Substitutions in a minibinder designed against a protein adenylyltransferase

The starting design is a 94-residue helical minibinder that lays its first helix across a protein adenylyltransferase from unclassified Candidatus Micrarchaeota, with its fourth helix alongside. The target sequence may represent a single domain. Every structure and binding outcome here comes from computation rather than experiment.

Target sequence: MDRLASKLAPVFRQFGVTRASIFGSWARGEQKKCSDVDLLAEIPGSLLDVARLELAAEKRLRKSVDVLTYGGIDPLLKNRILGEEVRII

Starting design: MSEEYEEARREELRELKRAVKVILRQLAARDPELRRFAREAAAYYADPDDPDLLDPEVLEELYEIFEDKREDRFAEYFEELEEIYRLYEALEAQ

Structure prediction before any mutation:
């Protein structure tokens, strides 16, 4: 977890990310090497900025990254995702 | 000169294609009824040399869904998609 946070810190600064967590298989420790990294992020700007964040994070981690914003989650899924999230910042 | 220009253009196109994928992911996360559609639509992004941001048939289906579900919670995704396509058209006109 600390390695993901340190690798992503410059990306988070670049895009103005104020809150970020891992969820899904990486948060549960059930990941395989090819598993996507599921990232929750609070980011200013447009969904194009989210796309840019995703691409930058993939370069840093050398893994596929899927970004969701906190405001974009279905309320039913939100409880499950927030219950398993592991904060990075 | 020309190579630097083309590299920047390819990078911007990559960002626009990713942005459509992000929109589909957000739709799937927000509405369980759209989850299967969004996943299937995203599968058509395999080829970076594809001239379309989204398969035209999938795009048509997406617009029909937006018209059927015209609610405030989808308006921002529609606006974002329209902006992405506006940027794409400007990039292609160069």
């Amino acid at each position: 977890m600390d390695r993901l946070a340190s690798k992503l810190a410059p990306v988070f600064r670049q895009f103005g990310v104020t809150r970020a967590s891992i969820f899904g298989s990486w948060a549960r420790g059930e990941q395989k090497k090819c598993s996507d990294v599921d990232l929750l992020a609070e980011i200013p700007g447009s969904l194009l900025d989210v796309a840019r964040l995703e691409l930058a994070a993939e370069k840093r981690l050398r893994k596929s990254v899927d970004v969701l914003t906190y405001g974009g989650i279905d309320p039913l899924l939100k409880n499950r995702i927030l219950g398993e999230e592991v904060r990075i910042i | 000169m020309s190579e630097e220009y083309e590299e920047a253009r390819r990078e911007e196109l990559r960002e626009l294609k990713r942005a459509v994928k992000v929109i589909l992911r957000q739709l799937a996360a927000r509405d369980p009824e759209l989850r299967r559609f969004a996943r299937e639509a995203a599968a058509y992004y395999a080829d970076p040399d594809d001239p379309d941001l989204l398969d035209p048939e999938v795009l048509e289906e997406l617009y029909e869904i937006f018209e059927d579900k015209r609610e405030d919670r989808f308006a921002e995704y529609f606006e974002e998609l329209e902006e992405i396509y506006r940027l794409y058209e400007a990039l292609e006109a160069q």

Binder Ala19, Val22, Ile23 and Tyr77 meet a nonpolar patch formed by target Leu47, Leu48, Val50 and Ala51. Binder Glu15, Arg18 and Arg25 form salt bridges nearby, while Gln26, Ala29 and Arg30 reach the target's segment from Leu68 to Asp74. All substitutions are in the binder, and each round is compared with the current lead, initially the starting design.

In round 1, R30P appears to compromise predicted binding. Arg30, in the first helix, hydrogen-bonds to the backbone of target Gly71, whereas proline rests against target Asp74. Binder Ala29 loses its backbone hydrogen bond to Asp74, and Val22 loses contact with target Leu47. Proline has no amide hydrogen and may distort this end of the helix.

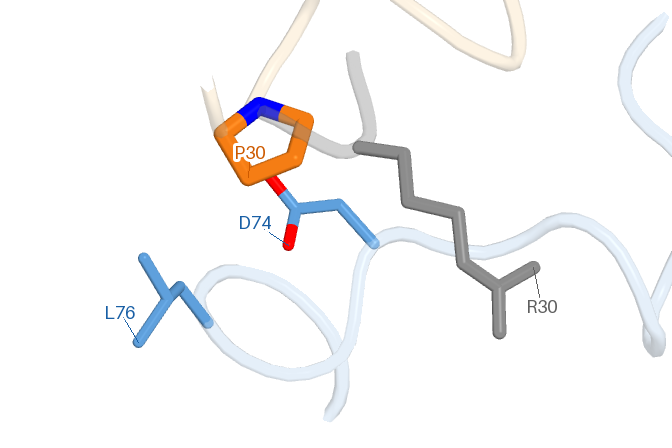
R30P near target Asp74 and Leu76, with the old binder laid onto the new pose and the old side chain gray, the new one orange and target residues blue. Only one of the repeated predictions is pictured each time, with dashes for its possible hydrogen bonds; a bond that most other predictions lack is treated as absent in the text.

After R18A, A29L and E80D in round 2, predicted binding is greatly reduced. No reliable pose emerges. Alanine cannot replace the salt bridges from Arg18 to target Glu54 and Glu58, leucine adds bulk beside target Leu68, and aspartate shortens the side chain reaching target Ser46 and Leu47. Any of these could contribute.

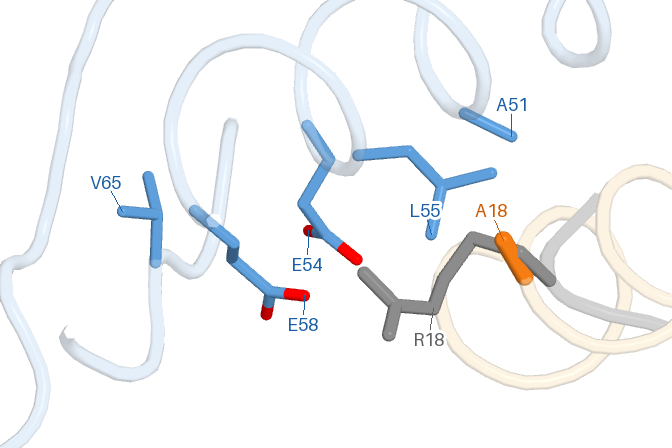
R18A with target Ala51, Glu54, Leu55, Glu58 and Val65.

As a result of L87A in round 3, predicted affinity decreases. Leu87, in the fourth helix, only grazes target Leu48, and alanine makes no lasting contact. So small a contact hardly explains the result; leucine may also support the binder's own packing.

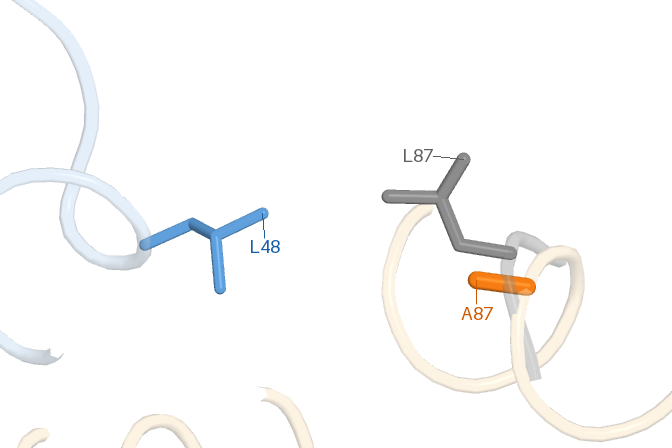
L87A with target Leu48.

Once R30A is made in round 4, the modelled interaction is strengthened. The hydrogen bond to target Gly71 disappears, and alanine lightly touches target Gly72, Ile73 and Asp74. That bond is evidently dispensable, and a small, helix-favoring residue may fit this loop better than arginine or proline. This variant becomes the current lead.

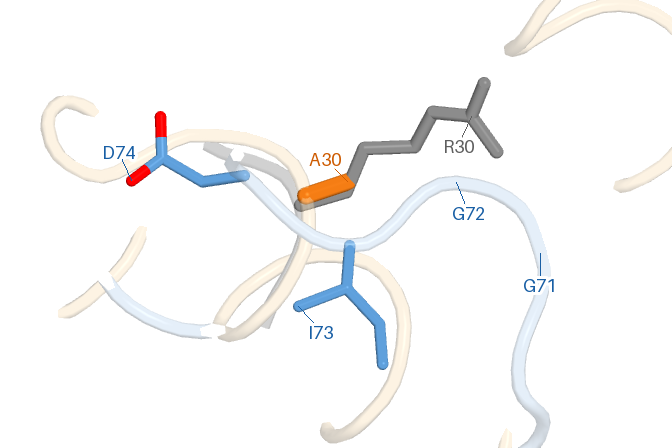
R30A with target Gly71, Gly72, Ile73 and Asp74.

In round 5, A19G, A43G and F78R together appear to boost predicted binding. Ala19 packs against target Leu48, while glycine only brushes Leu48 and Ala51. Positions 43 and 78 have no stable target contact before or after. Binder Arg73 now lies against target Gly72 and hydrogen-bonds to its backbone, although Gln26 loses a hydrogen bond to the backbone of target Thr69. The helices may settle differently, but no single substitution can be credited. All three are carried forward.

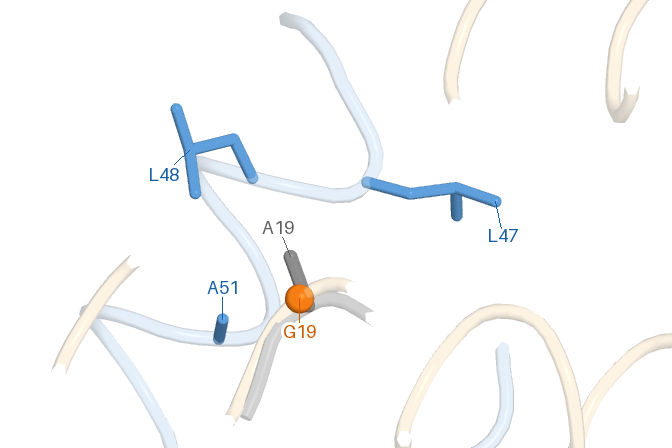
A19G with target Leu47, Leu48 and Ala51.

After E15K, A29L, E80R and L87M in round 6, predicted binding is sharply reduced. The variant has no dependable pose. Lysine puts a positive charge where Glu15 pairs with target Arg52, and arginine reverses the charge beside target Ser46 and Leu47. Leucine again enlarges position 29, and methionine alters the residue near target Leu48. Repulsion and crowding are plausible but cannot be separated.

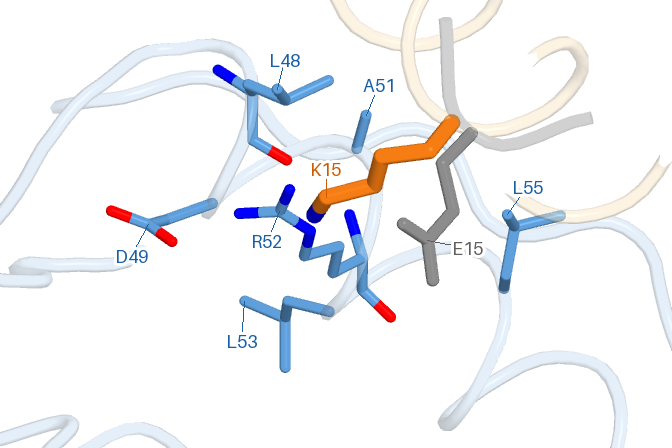
E15K with target Leu48, Asp49, Ala51, Arg52, Leu53 and Leu55, the variant laid onto the earlier design's pose.

With L34Y, F37Y and Y77L in round 7, predicted affinity roughly holds. Positions 34 and 37, in the second helix, remain off the interface. Leucine at 77 touches target Leu47 more lightly than tyrosine does, and binder Ile23 loses its contact there. An aromatic ring at 77 thus seems unnecessary in this combination. The current lead is retained.

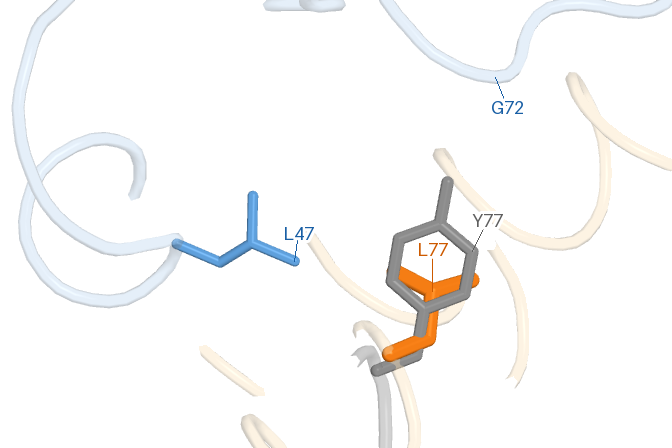
Y77L with target Leu47 and Gly72.

Once E80D is made alone in round 8, the modelled interaction is undermined. Like glutamate, aspartate contacts target Ser46 and Leu47 and hydrogen-bonds to the Leu47 backbone, and binder Gln26 even gains contact with target Leu68. The contacts do not explain the decline, though aspartate's shorter reach and lower helix propensity might.

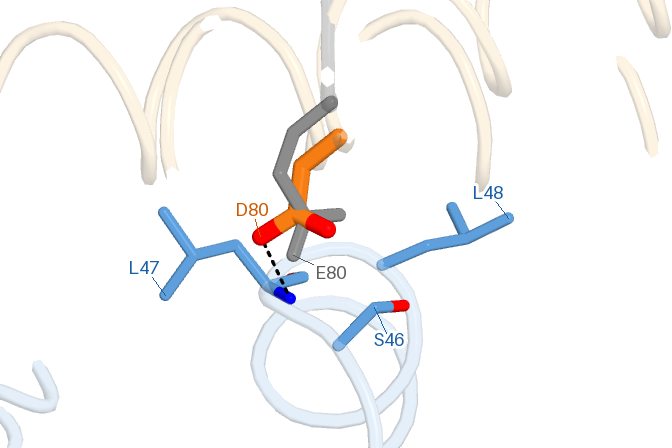
E80D with target Ser46, Leu47 and Leu48.

In round 9, A29P appears to compromise predicted binding severely. Proline touches target Asp74 but lacks alanine's backbone hydrogen bond to it and its packing against target Leu68. Binder Gln26, Pro32 and Arg73 also lose contacts, while Ile84 gains one with target Leu48. The rigid ring probably disturbs a site that relies on close backbone approach.

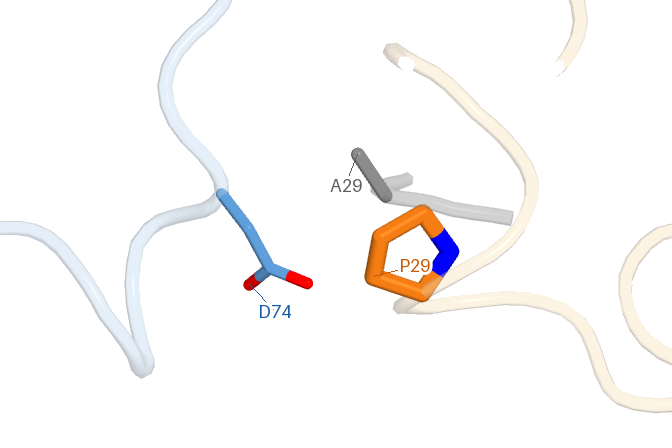
A29P with target Asp74, the old binder laid onto the new pose.

After Q26E in round 10, predicted binding is reduced. Glutamate keeps glutamine's contact with target Leu47 and hydrogen bond to target Thr69, and adds packing and a backbone hydrogen bond at Thr69. Binder Arg73, however, stops packing against target Gly72. The local contacts look favorable and do not account for the outcome.

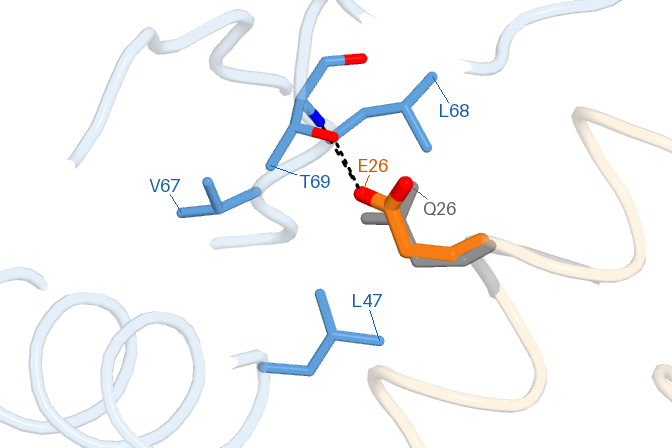
Q26E with target Leu47, Val67, Leu68 and Thr69.

As a result of R25Y, A30Q and R73T in round 11, predicted affinity decreases. Arg25 forms salt bridges with target Glu54 and Asp66 and hydrogen-bonds to the Val67 backbone. Tyrosine instead lies along target Asp66, Val67 and Leu68 and hydrogen-bonds to Asp38, while binder Lys21 takes over the salt bridges. Gln30 touches the target as lightly as alanine, Thr73 loses hold of target Gly72, and binder Ile23 and Gln26 leave target Leu47. The new contacts apparently fail to offset these losses.

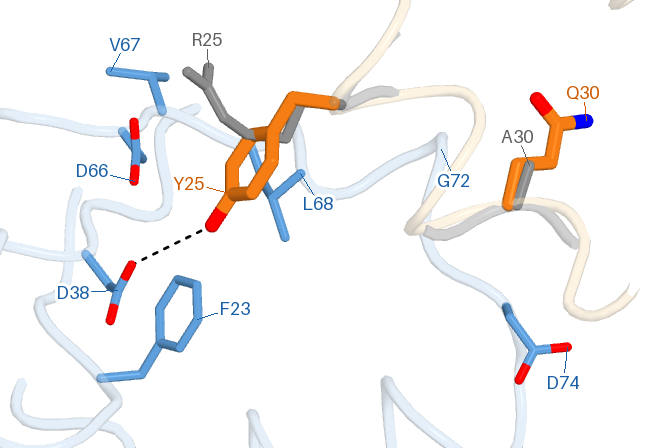
R25Y and A30Q with target Phe23, Asp38, Asp66, Val67, Leu68, Gly72 and Asp74.

Once Y44L is made in round 12, the modelled interaction is weakened. Neither residue at this second-helix position contacts the target steadily. Yet binder Arg73 loses its packing and hydrogen bond at target Gly72, while Gln26 gains contact with target Leu68. The effect is presumably indirect, through the arrangement of the binder's helices.

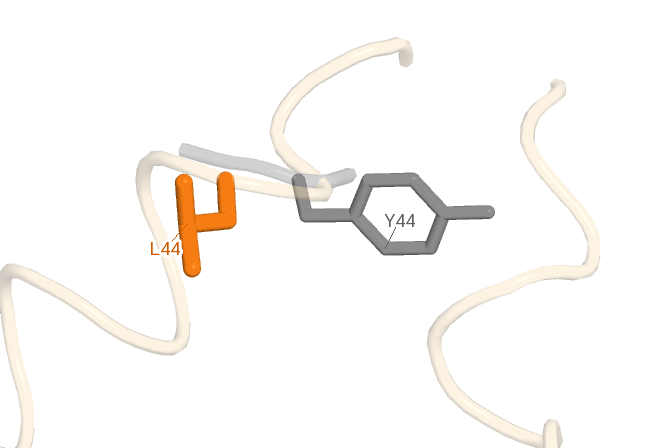
Y44L, with the old binder laid onto the new pose and no target residue close enough to be drawn.

In round 13, R14M, E15I, V22A and R25A appear to compromise predicted binding heavily. Met14 keeps arginine's contact with target Leu55, and Ile15 adds contact with target Leu48 but cannot form the salt bridge to Arg52. Ala22 retains target Leu47 while losing Val50 and Ala51, and Ala25 makes no stable contact. The binder shifts, with Ala29 and Pro32 losing their contacts. New salt bridges, from binder Glu11 to target Lys59 and binder Arg35 to target Asp74, seem a poor exchange for the central packing and charge pairs.

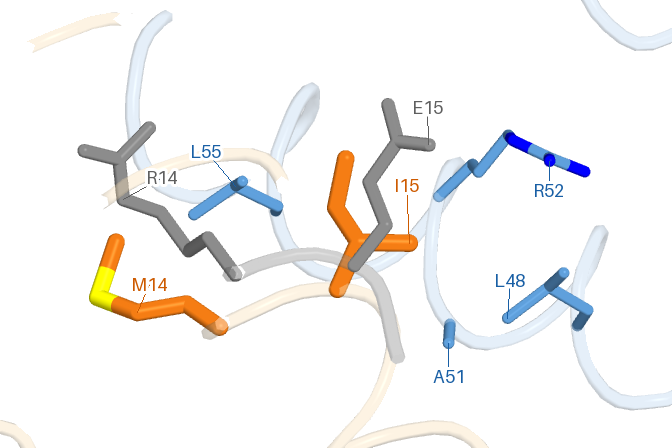
E15I and R14M with target Leu48, Ala51, Arg52 and Leu55.

After V22A, R25E and P32Y in round 14, predicted binding is greatly reduced. No credible pose is found. Alanine again shrinks the residue on the nonpolar patch, glutamate would face the like charges of target Glu54 and Asp66, and tyrosine replaces the proline resting on target Asp74. Repulsion is a likely contributor, though it is not tested alone.

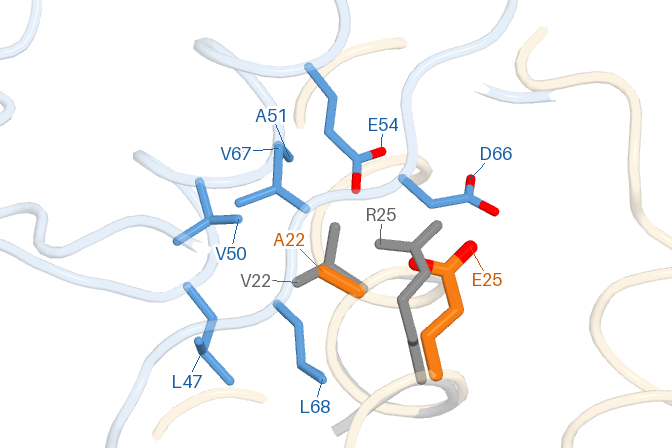
R25E and V22A with target Leu47, Val50, Ala51, Glu54, Asp66, Val67 and Leu68, the variant laid onto the earlier design's pose.

As a result of R14K, A29Q and E80K in round 15, predicted affinity falls steeply. The pose is again uncertain. Lysine is a conservative replacement beside target Leu55, but glutamine may crowd target Leu68 and Asp74, and Lys80 cannot accept a hydrogen bond from the backbone of target Leu47 as glutamate can. Their separate effects are unknown.

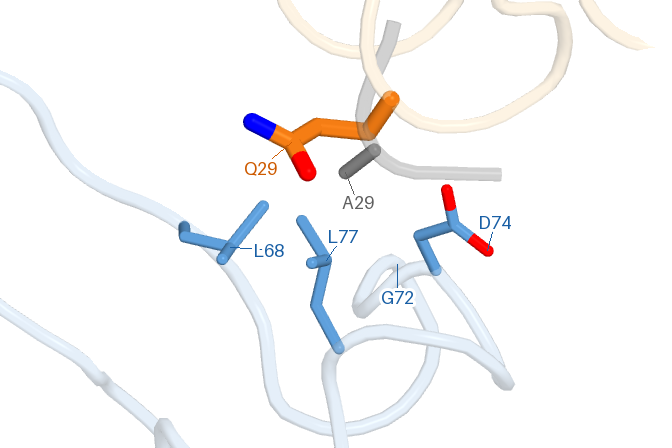
A29Q with target Leu68, Gly72, Asp74 and Leu77.

Once Q26E, P51D, D55F and E92M are made in round 16, the modelled interaction is strengthened. Glu26 engages target Leu47 and Thr69 as in round 10, and binder Arg14 loses contact with target Leu55. Binder loop positions 51 and 55 and fourth-helix position 92 have no stable target contact before or after. Since Q26E alone is unfavorable, the gain seems to need one or more of these other substitutions, by a route the contacts do not reveal. All four enter the current lead.

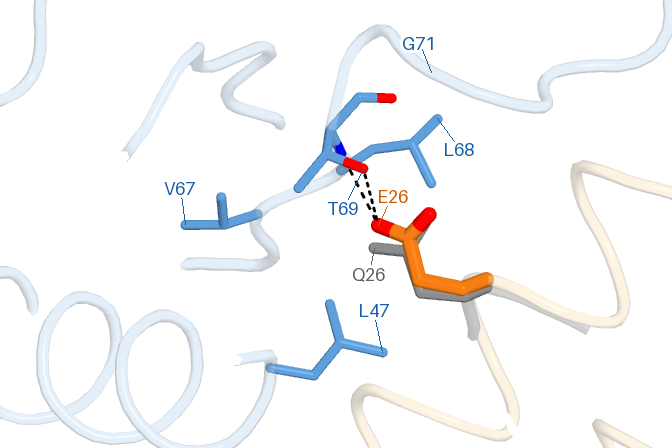
Q26E with target Leu47, Val67, Leu68, Thr69 and Gly71.

In round 17, R18I, R73Y, Y77D and L87R appear to compromise predicted binding severely. No reliable pose remains. Isoleucine cannot pair with target Glu54 and Glu58, and tyrosine replaces the arginine bonded to the backbone of target Gly72. Asp77 and Arg87 put charges where the binder meets target Leu47 and Leu48, which probably suits those leucines poorly. No one substitution is isolated.

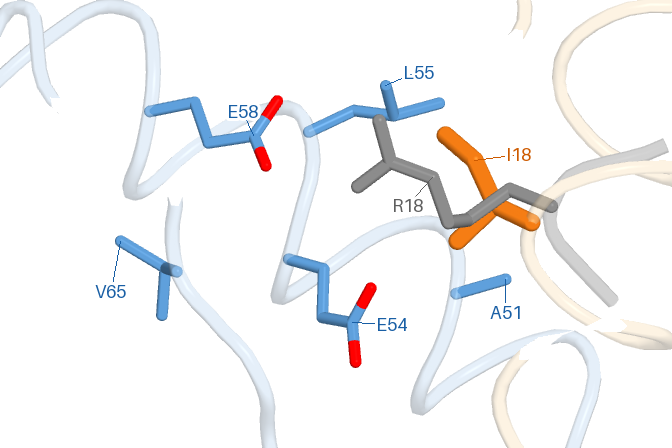
R18I with target Ala51, Glu54, Leu55, Glu58 and Val65, the variant laid onto the earlier design's pose.

The best design overall is that of round 16, carrying A19G, Q26E, R30A, A43G, P51D, D55F, F78R and E92M. It is predicted to bind far better than the starting design, with a confidently modelled interface.

Final design: MSEEYEEARREELRELKRGVKVILRELAAADPELRRFAREAAGYYADPDDDDLLFPEVLEELYEIFEDKREDRFAEYREELEEIYRLYEALMAQ

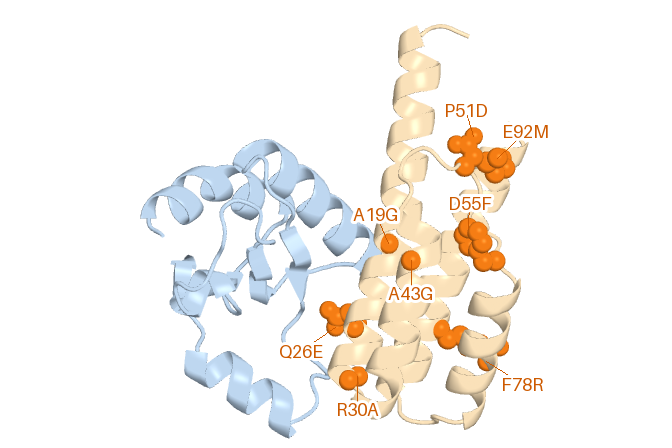
The whole final complex, with the target pale blue, the binder pale orange and side chains that differ from the start as orange spheres.

For this target, the predictions favor nonpolar cover of its Leu47, Leu48, Val50 and Ala51, supplied by binder Leu16, Val22, Ile23 and Tyr77, with leucine apparently tolerated at 77. Around that patch they favor complementary charges: binder Glu15 against target Arg52, Arg18 against target Glu54 and Glu58, and Arg25 against target Glu54 and Asp66. Support for these assignments comes from the modelled contacts and from combined substitutions.

Single substitutions favor alanine over proline at binder position 29, where the backbone bonds to target Asp74, and alanine over arginine or proline at 30. They also favor glutamate over aspartate at 80, beside the backbone of target Leu47, and retaining Leu87 and Tyr44 despite little or no direct contact. Binder Arg73 bonds to the target's Gly72 backbone, while glutamate at 26, facing target Thr69, is favored only alongside other changes. The predictions argue against proline at 29 or 30 and, less directly, against bulk at 29, shrinking Val22, placing charges against the target's Leu47 and Leu48, and removing or reversing the charges at binder positions 15, 18, 25 and 80.